User: A methionine sits on a helix of my target, a STAS/SEC14 domain-containing protein from Aquimarina. How does this nanobody meet it?

Target: MITSYNFDYCLAEIYEDHIRVYINEGVTVVPEHISELNFVTKKHFENKFFVYLAVRINSYTIDPMIYVESNKIPNLLGIAIVSNDPKQRSQAKIEKVFTNKKLQQFDTLEEALDWKDEIIKKRKDGITTKDQ

Starting nanobody: QVQLVESGGGLVQAGDSLRLSCAASGLLSGLYRMGWFRQAPGREREFVASISIRDGTTYGTDSVKGRFAISRDNAKNTMYLQMNSLKPEDTAVYYCAAIQLRGPGYSYLYWGQGTQVTVSS

Backbone model:
Amino acid sequence: MITSYNFDYCLAEIYEDHIRVYINEGVTVVPEHISELNFVTKKHFENKFFVYLAVRINSYTIDPMIYVESNKIPNLLGIAIVSNDPKQRSQAKIEKVFTNKKLQQFDTLEEALDWKDEIIKKRKDGITTKDQ
Amino acid sequence: QVQLVESGGGLVQAGDSLRLSCAASGLLSGLYRMGWFRQAPGREREFVASISIRDGTTYGTDSVKGRFAISRDNAKNTMYLQMNSLKPEDTAVYYCAAIQLRGPGYSYLYWGQGTQVTVSS
Repeated sequence: MITSYNFDYCLAEIYEDHIRVYINEGVTVVPEHISELNFVTKKHFENKFFVYLAVRINSYTIDPMIYVESNKIPNLLGIAIVSNDPKQRSQAKIEKVFTNKKLQQFDTLEEALDWKDEIIKKRKDGITTKDQ
Repeated sequence: QVQLVESGGGLVQAGDSLRLSCAASGLLSGLYRMGWFRQAPGREREFVASISIRDGTTYGTDSVKGRFAISRDNAKNTMYLQMNSLKPEDTAVYYCAAIQLRGPGYSYLYWGQGTQVTVSS
């Protein structure tokens, strides 16, 4: 862990190639929250690819318009949802409709980290063959 | 159970305007957000615009910004999409969508049947 931010609505932990976000119990996540997190991710991930890990240990509500904001982030490669709650599989399907990023749900943090490594590696391997 | 019925599609010329409507009915308690998606042949369904039921806040995708405006009539449970300066690239089936909150961490996504918009050059 490089550093962390304790916002009123979440804990954000910054790593070399990913951010882990823990939303507080009972919060409704709205686009304004994602705009604040975007400032932090610009600061730490300038000039490199990264993945966003939503570590869902609490019950909270998501306004899916948050994905309109995250769709605009070119170096964000994917969104991993970490939860072993079966209800989260159904919610992830709804959220996937709103994002143009790779979005996948995992039962464990280890699985999400493996997936993160895979999609970053694929993007780096593909840079020299495409202009996007 | 939420039912969504679109109307207002049609064939128009580039530069013309259309207004789409989406009427919501059924069990509307917990209805949180309504919006429009579109799907052109051979393409994935894409987000166009949405409006919050709570406060009327709107979002629109960049390709339609300044040309399309979303609004809602609360008394009629009807959402509108005003489409101005239409381009052939706007040709698609337009789908109304709604998100209903059923409890903490529970939401449902509902779709209408779609209405065709065709913009000829």

Reply: That is target Met65, which binder Arg33, Phe47, Ser50 and Tyr59 surround, numbering sequentially along each chain. The framework also covers target Val97 and Phe98, while CDR3 reaches Thr61, Pro64, Lys87, Gln91 and Ile94. Every structure and binding outcome here is computed rather than measured.

User: Binder Gly30 and Leu31 in CDR1 make no lasting target contact. Could p.Gly30Ser + p.Leu31Ile weaken the interaction?

Reply: Unlikely; predicted binding stays similar, so the starting design stands. Neither new residue engages the target, though binder Ser107 loses a hydrogen bond to target Gln91.

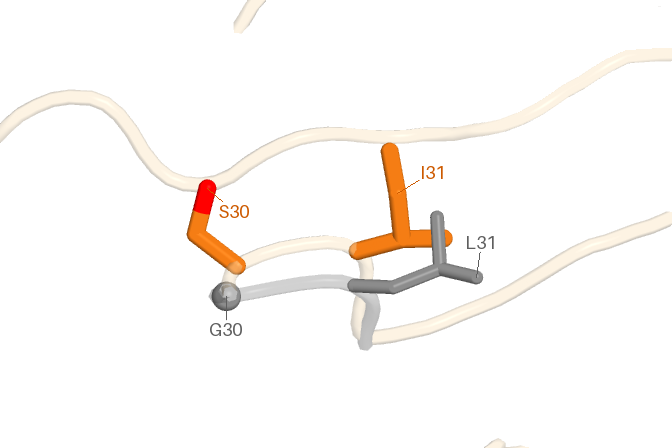
Shown is p.Gly30Ser + p.Leu31Ile, old side chains gray and new orange, with no target residue (otherwise blue) close enough to draw. Here and below, any dashes link polar atoms that lie close in one sampled model; a bond that most other predictions lack is treated as absent in the text.

User: In CDR3, Gly105 grazes target Tyr60, Thr61 and Gln91, and Tyr108 grazes target Ile94. Does p.Gly105Glu + p.Tyr108Asp loosen the hold?

Reply: No, the predicted hold is about the same, and neither is kept. Glu105 hydrogen-bonds to target Ser59 but approaches the like-charged target Asp85, so attraction and repulsion may cancel.

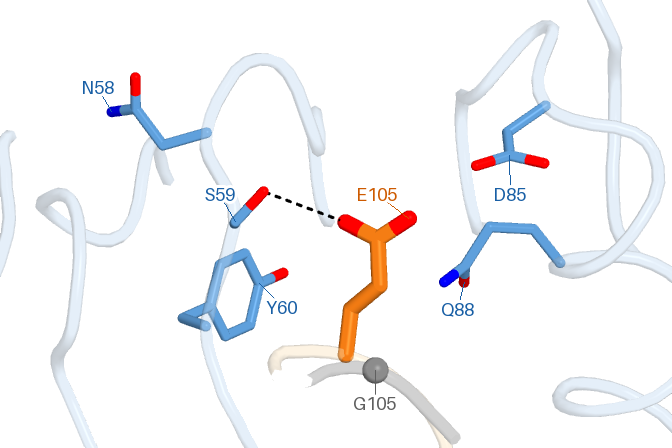
Here p.Gly105Glu appears with target Ser59, Tyr60 and Asp85.

User: Binder Arg33 in CDR1 forms a salt bridge with target Asp63 and rests on Met65; binder Tyr106 lies against target Lys87. Does p.Arg33Phe + p.Tyr106Asp weaken or strengthen the grip?

Reply: It strengthens the predicted grip, making this the best design so far. The pose shifts: Phe33 nestles against target Met65 and Phe98, Asp106 brushes target Lys87 and Gln91, and binder Arg54 takes over the salt bridge. An aromatic ring plausibly suits that nonpolar patch better than a charge, though neither substitution is tested alone.

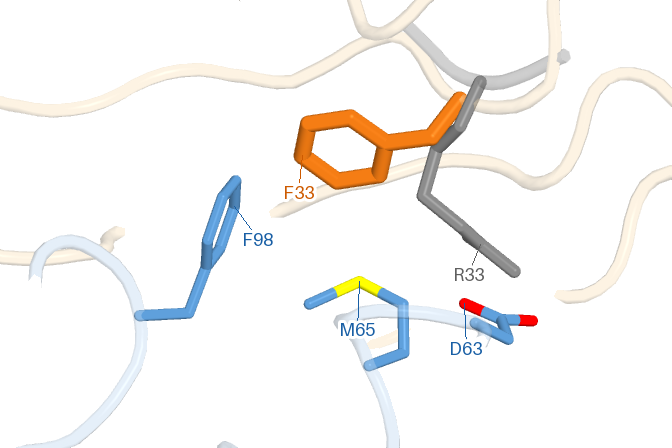
Target Asp63, Met65 and Phe98 are drawn around p.Arg33Phe.

User: Binder Gly105 shares a backbone hydrogen bond with target Tyr60, and Ser107 hydrogen-bonds to target Gln91. Does p.Gly105Phe + p.Ser107Ile retain, exceed or fall short of the best binding so far?

Reply: It retains the predicted binding and is not adopted. Phe105 keeps the backbone bond and lies against target Arg56, Ser59, Tyr60, Gln88 and Gln91, while Ile107 meets target Gln91 and Ile94. Added packing may only offset serine's lost hydrogen bonds.

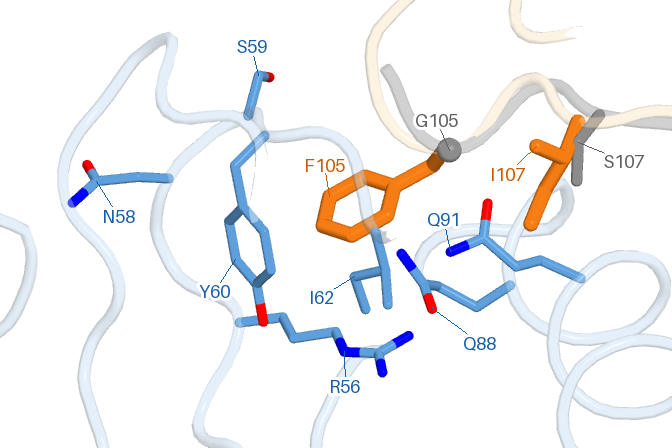
Here p.Gly105Phe + p.Ser107Ile appears with target Arg56, Tyr60, Gln88 and Gln91.

User: Binder Ile99 presses on target Pro64 and Phe98, while Ser50 and Leu101 skim target Met65 and Thr61, respectively. Could p.Ser50Thr + p.Ile99Lys + p.Leu101Ile weaken the interaction?

Reply: Yes, predicted binding is far weaker, and the candidate is dropped. No reliable pose emerges. Burying lysine's charge against proline and phenylalanine is a likely cost, but the other substitutions may contribute.

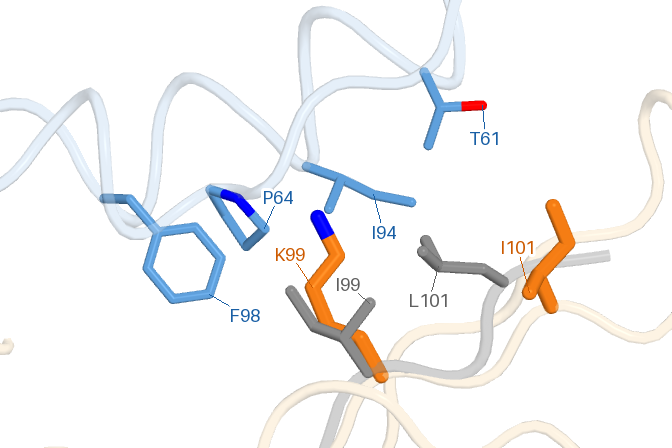
Overlaid on the earlier pose, p.Ile99Lys + p.Leu101Ile appears with target Thr61, Pro64, Ile94 and Phe98.

User: In CDR2, Arg54 pairs with target Asp63 and Tyr59 rests on target Met65. Does p.Arg54Ile + p.Tyr59Ile reduce the hold?

Reply: Yes, the modelled hold is reduced, so both are discarded. Ile54 has no stable contact, while Ile59 meets target Met65 and Val68. Losing the salt bridge or the aromatic ring could matter; this pair cannot separate them.

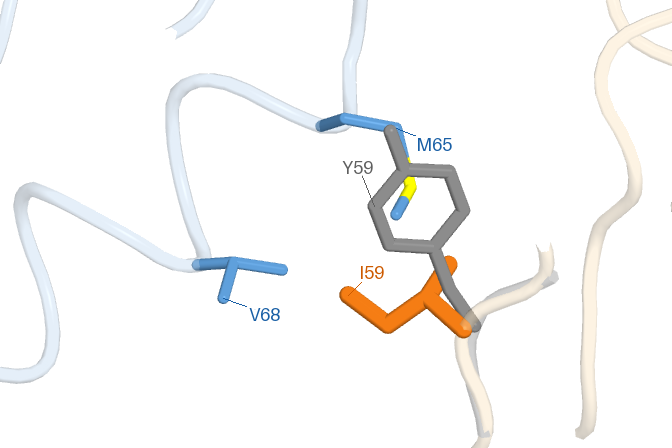
With the old binder laid onto the new pose, p.Tyr59Ile appears beside target Met65 and Val68.

User: Binder Ser52 in CDR2 and Gln100 in CDR3 lack consistent target contacts. Does p.Ser52Asn + p.Gln100Leu weaken or strengthen the grip?

Reply: It strengthens the computed grip, and both carry forward. Asn52 only brushes target Asp63, Leu100 stays off the target, and binder Arg54 loses its salt bridge, so the contacts do not explain the gain.

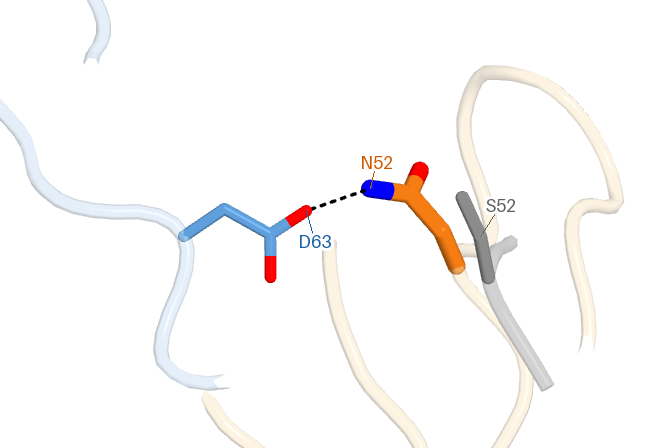
Target Asp63 is drawn beside p.Ser52Asn.

User: Binder Ile99 still sits against target Pro64 and Phe98, with Tyr108 grazing target Ile94. Does p.Ile99Arg + p.Tyr108Thr match, exceed or fall short of the best design so far?

Reply: It falls far short in the predictions and is set aside. The binder cannot be placed with confidence. As with lysine, a charge at position 99 probably suits this hydrophobic patch poorly, though it is again not the only change.

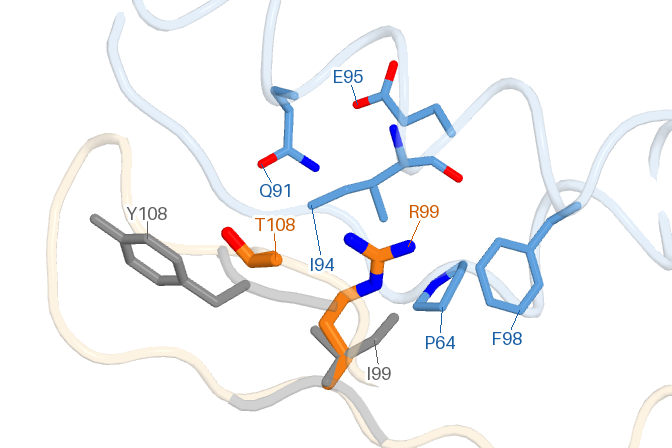
Overlaid on the earlier pose, p.Ile99Arg + p.Tyr108Thr appears with target Pro64, Ile94 and Phe98.

User: With that same Ile99 packing, and Asn52 brushing target Asp63, could p.Asn52Ser + p.Ile99Thr weaken the interaction?

Reply: Yes, it is expected to, and neither is kept. In a shifted pose, Thr99 only skims target Pro64 and Ile94, Ser52 skims target Met65, and binder Phe47 comes off that methionine. Smaller, more polar threonine probably fills the patch less well, although reverting position 52 may also cost something.

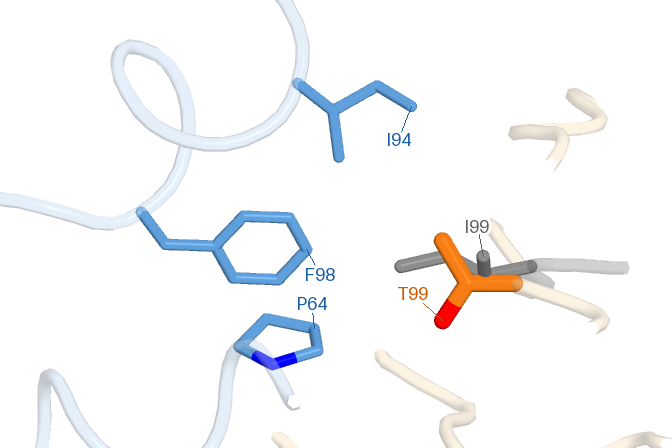
Target Pro64, Ile94 and Phe98 are drawn around p.Ile99Thr.

User: Binder Tyr32 hydrogen-bonds to the backbone of target Ile62 and leans on Pro64. Binder Leu101 rests on target Thr61, which Gly103 grazes. Does p.Tyr32Arg + p.Leu101Met + p.Gly103Ser loosen the hold?

Reply: Yes, the predicted hold is greatly reduced, and the candidate is dropped. Arg32 merely brushes target Thr28, Met101 lies against target Thr61 and Asp63, and Ser103 grazes Thr61. Losing tyrosine's ring and hydrogen bond seems the likeliest cause, though it is not isolated.

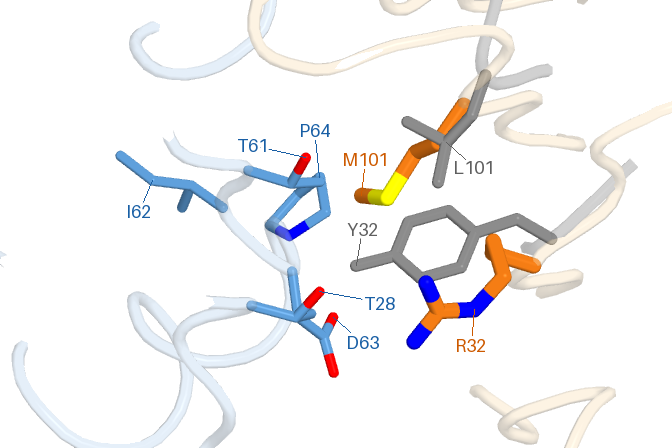
Here p.Tyr32Arg + p.Leu101Met appears with target Thr28, Thr61, Ile62, Asp63 and Pro64.

User: Binder Leu28 and Arg54 have no settled contacts now, and Gly103 grazes target Thr61. Does p.Leu28Thr + p.Arg54Gly + p.Gly103Ser weaken or strengthen the grip?

Reply: It strengthens the modelled grip, and all three carry forward. None engages the target directly. Elsewhere, binder Tyr32 and Pro104 gain packing against target Ile62 and Tyr60, respectively, while Ile99 leaves target Pro64. The loops may settle differently, but no single substitution can be credited.

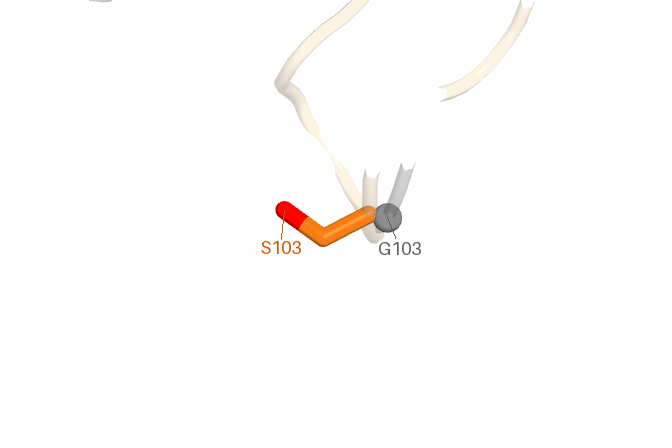
Shown is p.Gly103Ser, with no target residue near enough to draw.

User: Binder Phe33 now contacts target Pro64, Met65 and Phe98, and Leu101 contacts target Thr61. Does p.Phe33Ile + p.Leu101Ile match, exceed or fall short of the best design so far?

Reply: Its predicted binding falls far short, so it is discarded. There is no dependable pose to inspect. Isoleucine may be too small to replace the ring, or its branching may fit poorly at 101, where it also appears in an earlier losing candidate.

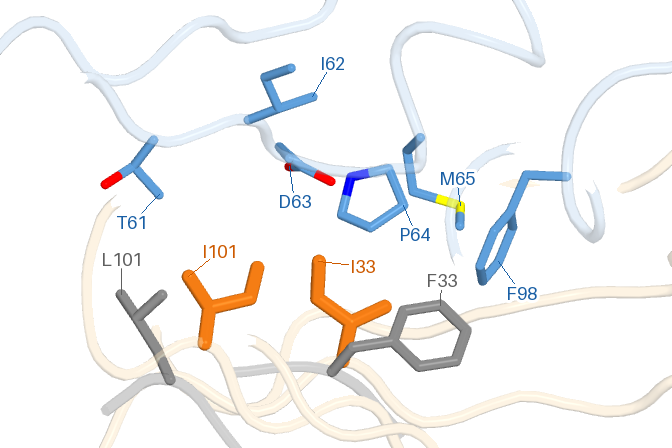
Target Thr61, Pro64, Met65 and Phe98 are drawn around p.Phe33Ile + p.Leu101Ile.

User: Neither Ile53 in CDR2 nor Arg102 in CDR3 stays in contact with the target. Could p.Ile53Trp + p.Arg102Leu weaken the interaction?

Reply: Yes, the prediction is far weaker, and neither is adopted. No trustworthy pose results, and the earlier contacts offer no explanation.

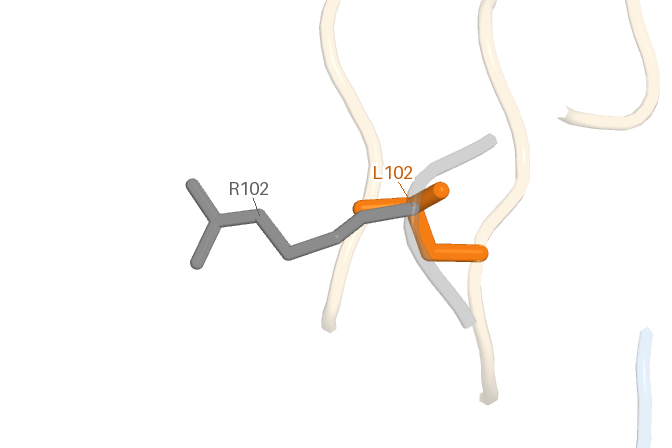
Shown is p.Arg102Leu, with no target residue within drawing range.

User: With binder Ile53 off the target and Tyr108 grazing target Ile94, does p.Ile53Trp + p.Tyr108Lys reduce the hold?

Reply: No, the predicted hold is essentially unaffected, and the best design so far stands. Trp53 makes no lasting contact, Lys108 grazes Ile94, and binder Asp106 loses a salt bridge it has formed with target Lys87. Tolerance of tryptophan here points to p.Arg102Leu in the previous loss, perhaps through altered loop shape.

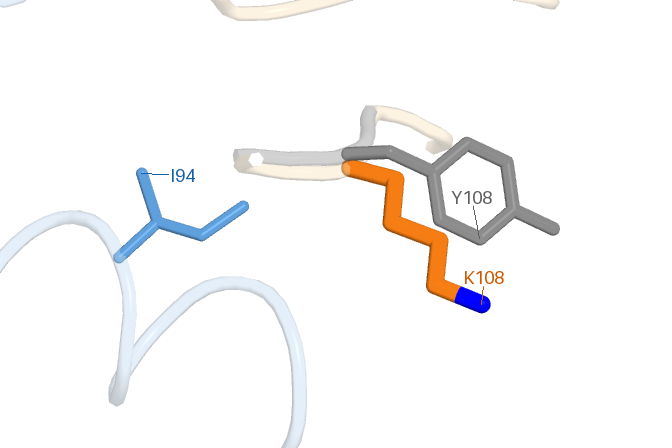
Target Ile94 is drawn beside p.Tyr108Lys.

User: Binder Asp106 pairs with target Lys87, and Leu109 rests on target Ile94. Does p.Asp106Val + p.Leu109Trp weaken or strengthen the grip?

Reply: It sharply weakens the predicted grip and is dropped. No convincing pose remains. Since the previous candidate loses that salt bridge without clear cost, crowding by tryptophan seems likelier, though valine could also disturb the loop.

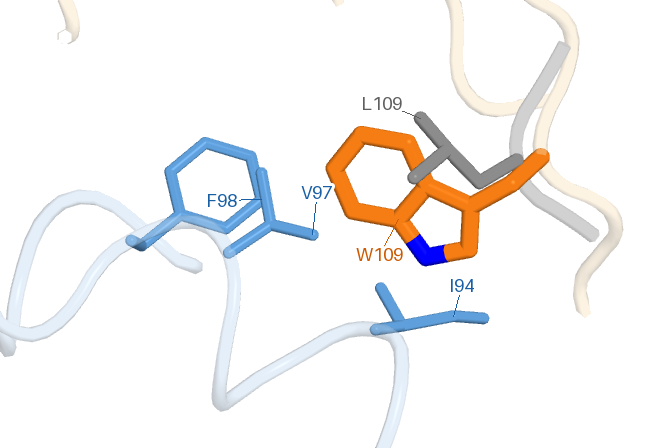
Overlaid on the earlier pose, p.Leu109Trp appears with target Ile94, Val97 and Phe98.

User: Which design is best overall?

Reply: The one carrying p.Leu28Thr + p.Arg33Phe + p.Ser52Asn + p.Arg54Gly + p.Gln100Leu + p.Gly103Ser + p.Tyr106Asp. Its predicted binding is far better than the start's, with moderate confidence in the interface.

Its sequence: QVQLVESGGGLVQAGDSLRLSCAASGLTSGLYFMGWFRQAPGREREFVASINIGDGTTYGTDSVKGRFAISRDNAKNTMYLQMNSLKPEDTAVYYCAAILLRSPGDSYLYWGQGTQVTVSS

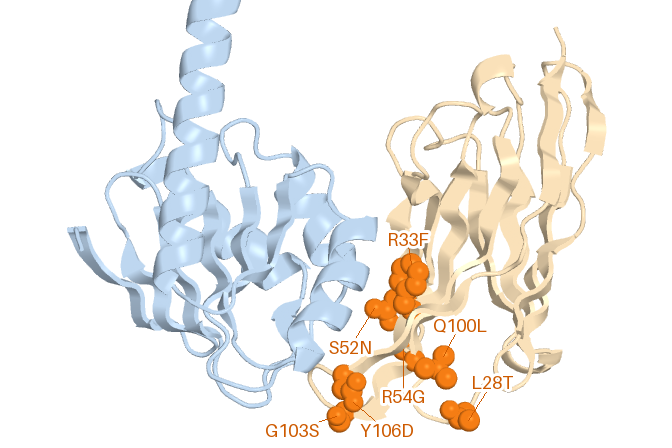
The final complex shows the target pale blue, the binder pale orange and side chains differing from the start as orange spheres.

User: What does this target want from a binder?

Reply: The predictions favor hydrophobic cover for its helices. Binder Phe33 spans target Pro64, Met65 and Phe98, with binder Phe47, Ser50 and Tyr59 also around the methionine. Binder Phe37, Ile99, Leu109 and Trp111 cover target Ile94, Val97 and Phe98.

They also favor polar links alongside: binder Tyr32 to the backbone of target Ile62 and Asp63, Gly105 to the backbone of target Tyr60, and the apparently more dispensable Ser107 to target Gln91 and Asp106 to target Lys87.

Binder positions 30, 31, 53, 105 and 108 appear tolerant. The predictions disfavor candidates with charged or polar residues at 99, no aromatic ring at 32 or 33, extra bulk at 109, or leucine replacing Arg102, though each lesson is inferred from combined substitutions.